We begin with a nanobody of 126 residues, seated against a largely helical surface of its target, a DMP19 family protein from Luteimonas.

The target sequence: MDRQSSDFDFVESLYLRGLAGRADKDLSSLPAPVRAVVTAWWAKGVIDNGGFSYLYGFPVEIDDIESAFREVGADSAANACVNYKLIVSSGRLLGSTSTGVSFKNDDLKGARLEILEECDQTIWGDENFDSLVADYIRSHWDDFSAFG

The starting design: EVQLVESGGGLVQAGDSLRLSCTASGRPFGGRMKAWFRQAPGKEREFVSVIDPVPDRTDYADSVRGRFSISADSAKNTVYLQMNSLKPEDTAVYYCAVIKKGSGIIGITPDNVEHWGQGTQVTVSS

Computed backbone of the complex, before any changes:
Amino acid sequence: MDRQSSDFDFVESLYLRGLAGRADKDLSSLPAPVRAVVTAWWAKGVIDNGGFSYLYGFPVEIDDIESAFREVGADSAANACVNYKLIVSSGRLLGSTSTGVSFKNDDLKGARLEILEECDQTIWGDENFDSLVADYIRSHWDDFSAFG
Amino acid sequence: EVQLVESGGGLVQAGDSLRLSCTASGRPFGGRMKAWFRQAPGKEREFVSVIDPVPDRTDYADSVRGRFSISADSAKNTVYLQMNSLKPEDTAVYYCAVIKKGSGIIGITPDNVEHWGQGTQVTVSS
């Protein structure tokens, strides 16, 4: 069993035992390392399934997702969040995913759409993500042992 | 490599219920979207239902909405299809599928499928 497959199983098993279904709820009762993992693992799953635009209907802020990715050492994923925020902020002209994207200029709209797609691809192609989270959990095991 | 194994098919009468199961072997597929498709004799595979366990959403083909229910047990790497009020036109081979990243939950077609199961036969007699 390769390291990524074993690390996925480790994190997913721990997550499902007591952490699943909490990412879009109040996490304040959990230790900070646990909150970071819950948020990061949930966000990776959501973005994997529908891209960054899939997030818009949830009460989980992109700033919290970025911070969680940084905390677990997933810097590429965190950088994708930064780029996504910049595009969405300038895209007060873009609207929500349910209302579509509103474009002011053809060339600028194309480049922004390419950047949004690159953000998704960064998350989808992050081959180290599972190992980063697993290593983070192991280095903070005292906070996670109640769920193991 | 992900391998999907369906079970629970069989021969039943119209109005009966069946529950299909699909279990991954090899690698976990937790967190990924899973779907059921079906293929009746002489027809193409058609979408039946999809579940996204993150963020826990489902969708259904209009022909099965209200009669079929999809669910998942991520701890067991298993997805289920509860089929109630079965009709002869539900007769088909039912396939479990893992959906490609980035597909979202709307408008799922066979082109969105990353991995197919082997299929299980459901036959509904009149």

Residues are numbered sequentially along each chain, without an antibody numbering scheme. Nothing here is measured in a lab: the structures are predictions, and each effect is judged by how the modelled interface scores.

In the binder's CDR3, Gly102, Ser103 and Gly104 hydrogen bond, backbone to backbone, with the target's Asn49, and Gly102 also with Asp48. Beside them, Lys101 lies against the target's Asp48 and Trp124.

From CDR2, Asp52 hydrogen bonds to the target's Asn49 and Tyr54, Val54 rests on Gly45 and Val46, and Pro55 and Arg57 meet Phe58. From CDR1, Gly31 and Met33 also reach Asn49, while Pro28 sits on the target's Phe8 and Asp9. The binder's framework residue Ser74 touches the target's Leu16.

## Variant 1: R27Q+G102L

With R27Q+G102L, the modelled interaction gets much weaker. The binder's Arg27 only grazed the target's Ser5, whereas Gly102 bonded to the backbone of Asp48 and Asn49. The variant has no reliable pose. Crowding by leucine is plausible, but this pair cannot separate the mutations.

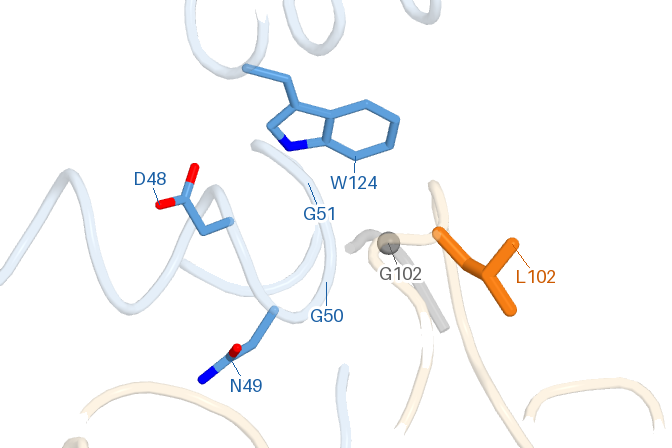
G102L near the target's Asp48, Asn49 and Trp124, with the old side chain gray, the new one orange and target residues blue. Only one of the repeated predictions is pictured each time, with dashes for its possible hydrogen bonds; only those that persist from model to model count as bonds in the text.

## Variant 2: G102R

G102R alone scores far below the starting design, and the model cannot place the binder with confidence. Glycine, having no side chain, lets backbones approach closely. Arginine might seem a good partner for the target's Asp48, but it probably obstructs that approach.

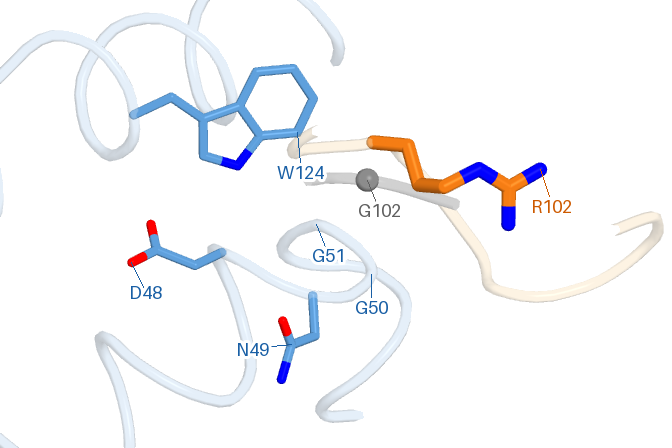
G102R with the target's Asp48, Asn49 and Trp124.

## Variant 3: D52G+G104T

D52G+G104T brings a large predicted loss. It removes the binder's carboxylate that bonded to the target's Asn49 and Tyr54, and adds a branched side chain where CDR3 met the Asn49 backbone. No dependable pose emerges, and either mutation could be responsible.

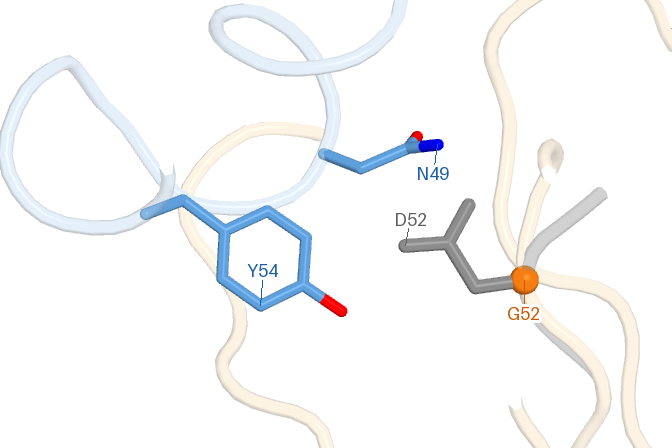
D52G, with the variant laid onto the earlier design's pose, beside the target's Asn49 and Tyr54.

## Variant 4: G30S+R57K

G30S+R57K outperforms the starting design in silico. The binder's Gly30 only brushed the target's Phe8 and Glu12; serine now nestles against Glu12 and hydrogen bonds to it, as suits a hydroxyl near a carboxylate. Lys57 lies on the target's Phe58, as arginine did. The new bond is an appealing explanation, though neither mutation is tested alone. Both are carried forward, and this becomes our working design.

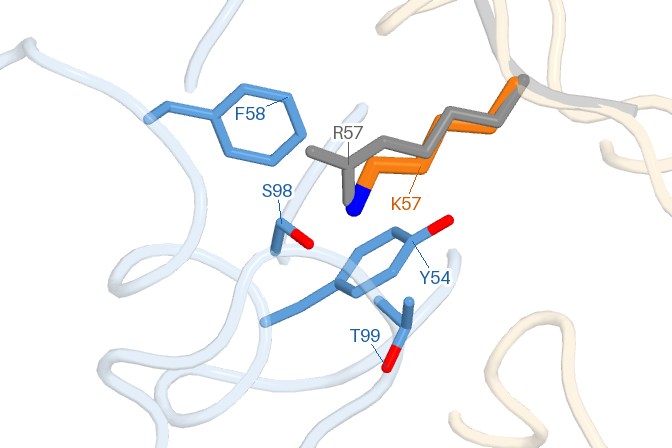
R57K beside the target's Tyr54 and Phe58.

## Variant 5: R32N

For R32N, predicted binding is far weaker than for the working design, with no trustworthy pose. The binder's Arg32 made only glancing contact with the target's Asn49, so the contacts do not explain this. Perhaps arginine supports the shape of the binder's loops.

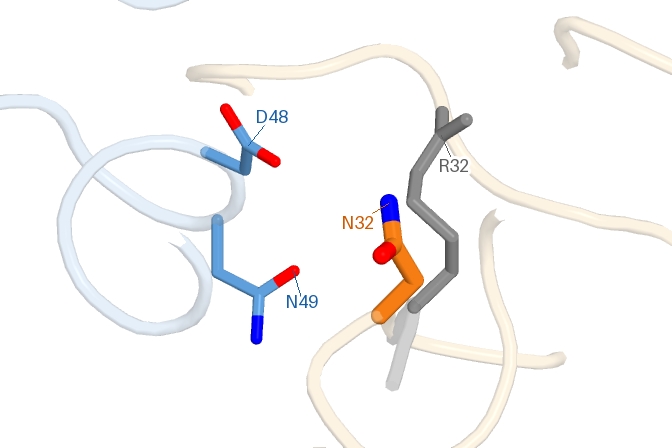
R32N near the target's Asp48 and Asn49.

## Variant 6: I105D

I105D scores below the working design. The binder's Ile105 hardly reached the target's Tyr54. Aspartate hydrogen bonds to the target's Ser53, and the binder's Val54 gains a backbone bond to Asn49. These additions do not explain a loss; the cost may lie in drawing a charge away from water.

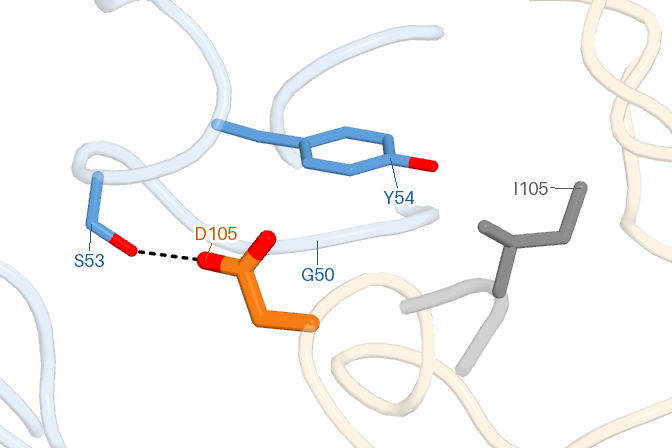
I105D, with the old binder laid onto the new pose, near the target's Ser53 and Tyr54.

## Variant 7: D52Y

D52Y underperforms by a wide margin in silico. The binder's short, acidic Asp52 linked the target's Asn49 and Tyr54, and with tyrosine there the model finds no convincing placement. The ring is probably too large to reproduce those hydrogen bonds.

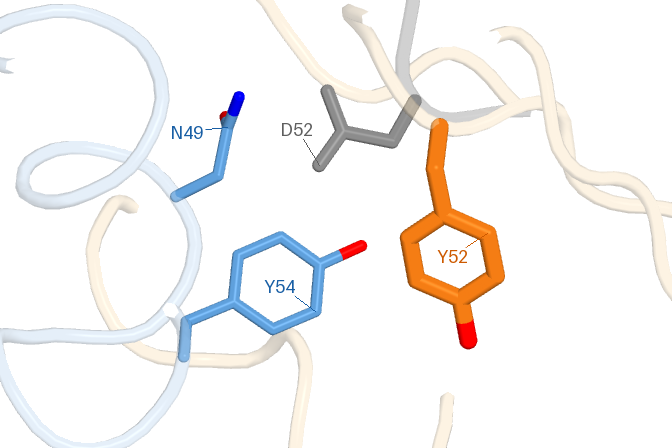
D52Y with the target's Asn49 and Tyr54.

## Variant 8: K101Y

The modelled interaction gets weaker with K101Y. Tyrosine still lies against the target's Asp48 and Trp124, and it removes a positive charge from beside the target's Lys44. But lysine's hydrogen bond to the Trp124 backbone disappears. Elsewhere, the binder's Gly102 loses its bond to Asn49 and Val54 leaves the target's Trp42, while Arg27 settles on Ser5. The losses apparently outweigh any relief from repulsion.

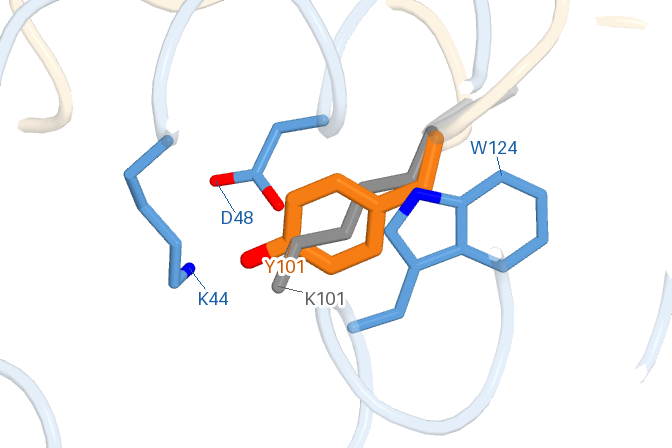
K101Y among the target's Lys44, Asp48 and Trp124.

## Variant 9: P28S+S30Y

P28S+S30Y gives a large predicted loss, and the binder shifts. Its residue 28 leaves the target's Phe8 for a backbone hydrogen bond to Asn49, while Tyr30 gives up serine's bond to Glu12 and merely skims Asn49. The binder's Arg27 moves onto Phe8, and Lys57 comes off Phe58. This pair alone cannot tell us which mutation drives the move.

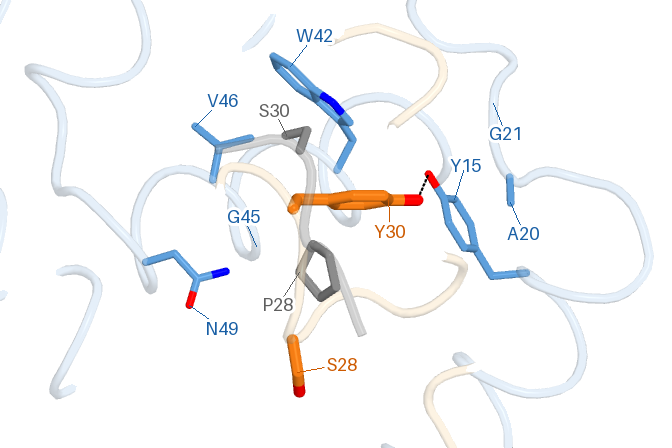
P28S+S30Y, with the old binder laid onto the new pose, near the target's Tyr15, Trp42, Val46 and Asn49.

## Variant 10: R32G+G104K

R32G+G104K scores far below the working design. The binder loses Arg32, already sensitive to replacement, and gains a long side chain where Gly104 bonded to the target's Asn49 backbone. The pose becomes uncertain, and either change might suffice.

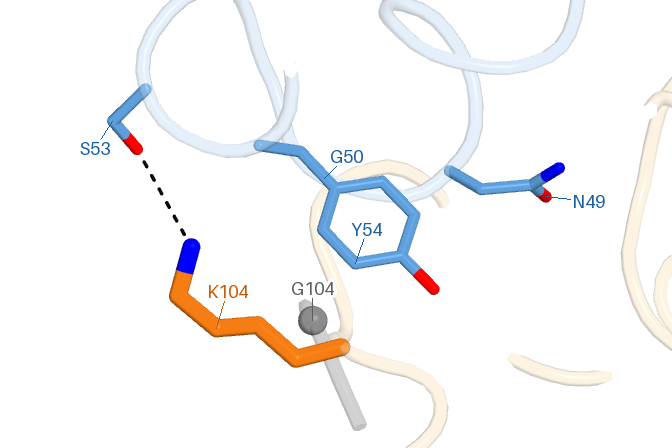
G104K near the target's Asn49, Ser53 and Tyr54.

## Variant 11: G102Y

Predicted binding is much weaker with G102Y, which also lacks a credible pose. Aliphatic, charged and aromatic replacements for the binder's Gly102 have now all accompanied large losses. Pairing with the backbone of the target's Asp48 and Asn49 seems to leave little room for a side chain.

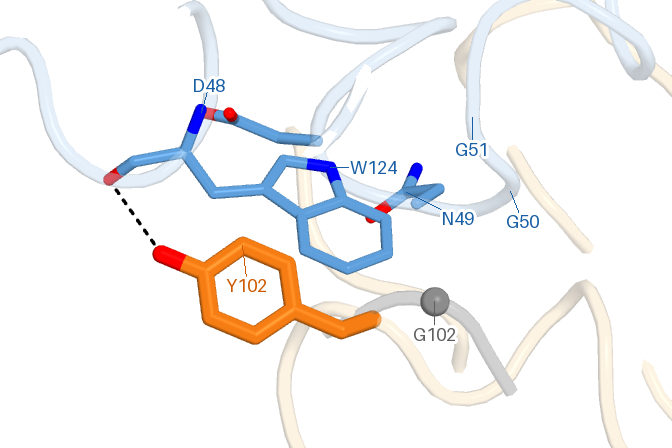
G102Y with the target's Asp48, Asn49 and Trp124.

## Variant 12: G104Y

G104Y sharply underperforms the working design in silico. In place of the backbone bond to the target's Asn49, we get no settled pose. Here the binder's Gly104 is changed alone, and the result suggests that its small size or backbone flexibility matters, consistent with the earlier threonine and lysine variants.

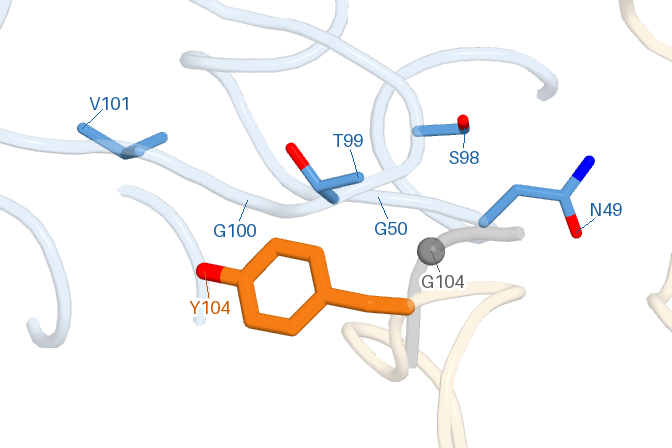
G104Y near the target's Asn49, Gly50 and Thr99.

## Variant 13: G104T+I105W

With G104T+I105W, the modelled interaction gets far weaker, and the placement is again unreliable. Tryptophan replaces the binder's Ile105, which scarcely met the target's Tyr54. Losing Gly104 at the Asn49 backbone could account for the result, so we learn little about tryptophan itself.

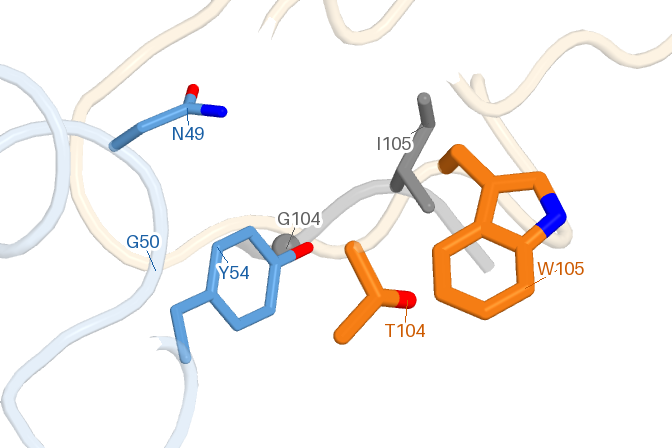
G104T+I105W beside the target's Asn49, Gly50 and Tyr54.

## Variant 14: P28S

P28S on its own yields a predicted gain. Serine stays against the target's Phe8, as proline did, and the binder's Ser30 now rests on Phe8 too. Releasing proline's backbone constraint may let CDR1 settle more closely. This also points to S30Y, alone or in combination, as the trouble in variant 9. P28S joins the working design.

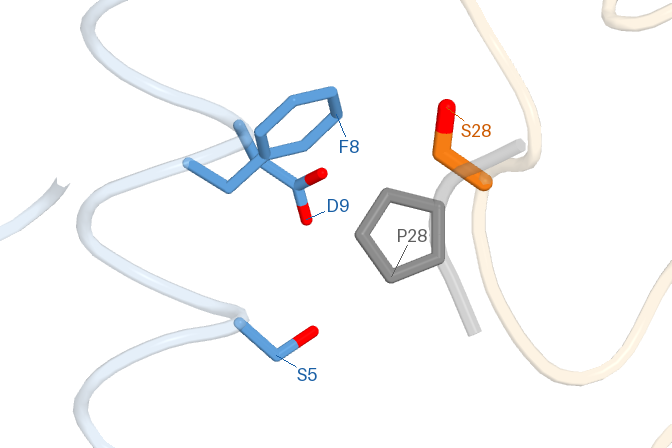
P28S near the target's Ser5, Phe8 and Asp9.

## Variant 15: M33A+I108Y

M33A+I108Y scores well below the updated working design, a large loss. The binder's Met33 lay against the target's Asn49, where alanine offers a backbone hydrogen bond instead. Tyr108 bonds to the target's Tyr54, where isoleucine had no lasting contact, and the binder's Ile105 gains contact with Gly50 and Trp124. Losing methionine's bulk may outweigh all this, but the mutations are not separated.

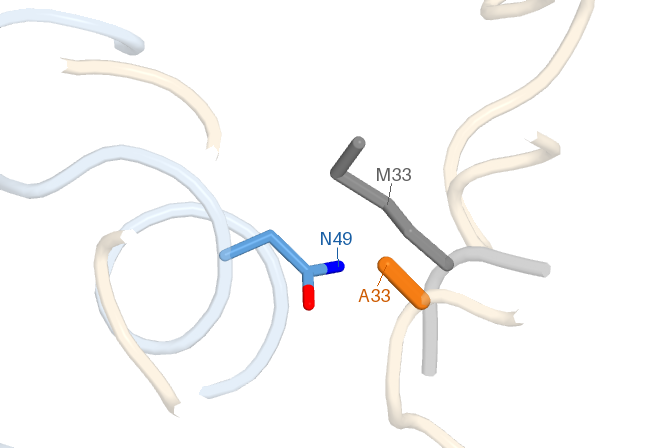
M33A beside the target's Asn49.

## Variant 16: D52E

D52E makes predicted binding much weaker. Glutamate keeps the charge, yet loses aspartate's bonds to the target's Asn49 and Tyr54, and only grazes Tyr54. The binder shifts, with Ser28 leaving the target's Phe8 and Ser30 leaving Glu12. Taken with the glycine and tyrosine variants, this suggests the site needs aspartate's exact reach.

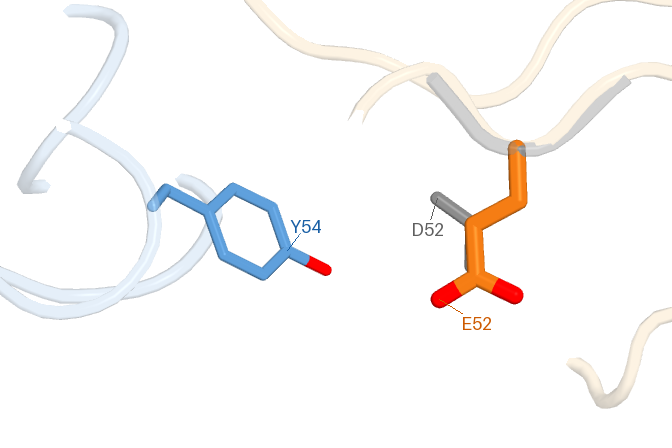
D52E, with the old binder laid onto the new pose, beside the target's Tyr54.

## Variant 17: S30P+M33I

A large predicted loss follows S30P+M33I. The binder's Pro30 keeps contact with the target's Phe8 but has no hydroxyl for Glu12, and that contact goes. Ile33 still lies against the target's Asn49, though the overall pose moves. Either the lost bond or isoleucine's branching could contribute.

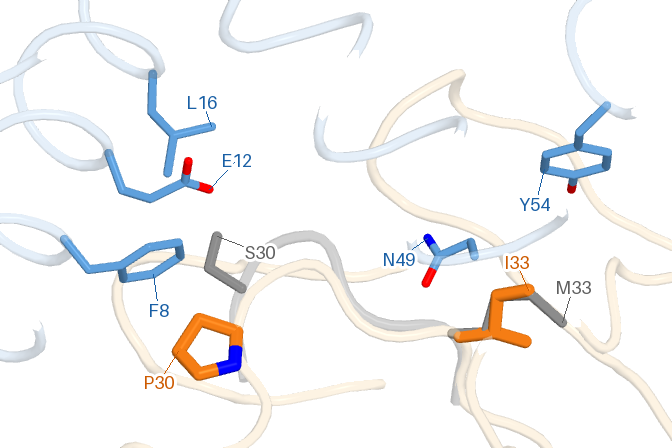
S30P+M33I with the target's Phe8, Glu12 and Asn49.

## Variant 18: P55T

P55T outperforms the working design in silico. The binder's Pro55 rested on the target's Tyr54 and Phe58. Threonine keeps the Phe58 contact and hydrogen bonds to Tyr54, while the binder's Lys57 now reaches Tyr54 too. With both a methyl and a hydroxyl, threonine plausibly suits this aromatic but partly polar patch. We keep it.

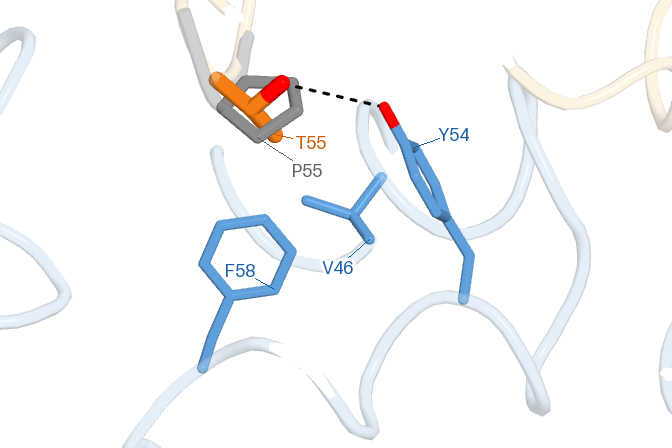
P55T beside the target's Val46, Tyr54 and Phe58.

## What this target wants

The best design carries P28S+G30S+P55T+R57K. It scores far above the start, and its interface is predicted with confidence.

Its sequence: EVQLVESGGGLVQAGDSLRLSCTASGRSFSGRMKAWFRQAPGKEREFVSVIDPVTDKTDYADSVRGRFSISADSAKNTVYLQMNSLKPEDTAVYYCAVIKKGSGIIGITPDNVEHWGQGTQVTVSS

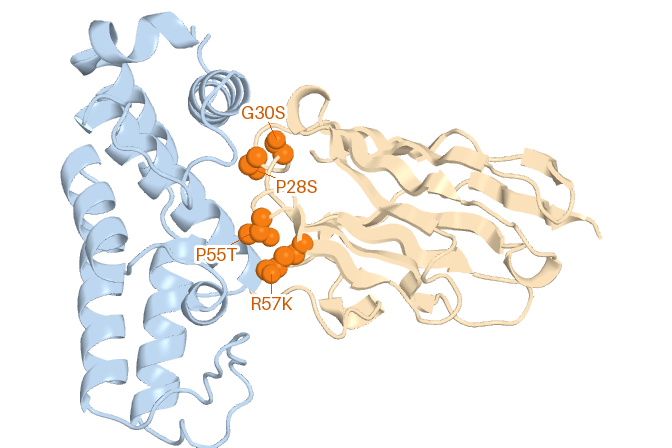
The whole final complex, with the target pale blue, the binder pale orange and side chains that differ from the start as orange spheres.

The predictions favor an interface centered on the target's Asn49. The binder's Gly102, Ser103 and Gly104 meet its backbone, with glycine preferred at both ends, while Gly31 and Met33 add contact from CDR1. Asp52 supplies a short carboxylate for the target's Asn49 and Tyr54. Lys101 is favored over tyrosine against Asp48 and Trp124, despite the nearby Lys44.

Around that center, the predictions favor small hydroxyl side chains on the binder: Ser30 at the target's Phe8 and Glu12, and Thr55 at Tyr54 and Phe58, with Lys57 alongside. Serine is also preferred to proline at binder position 28, although it is not among the final design's steady contacts.

They argue against bulk at binder positions 102 and 104, a longer side chain at 52 and aspartate at 105. They also favor keeping the binder's Arg32, despite its faint contact, and more tentatively Met33. Extra hydrogen bonds do not always bring a predicted gain here; the favored changes are modest ones that leave the contacts around Asn49 intact.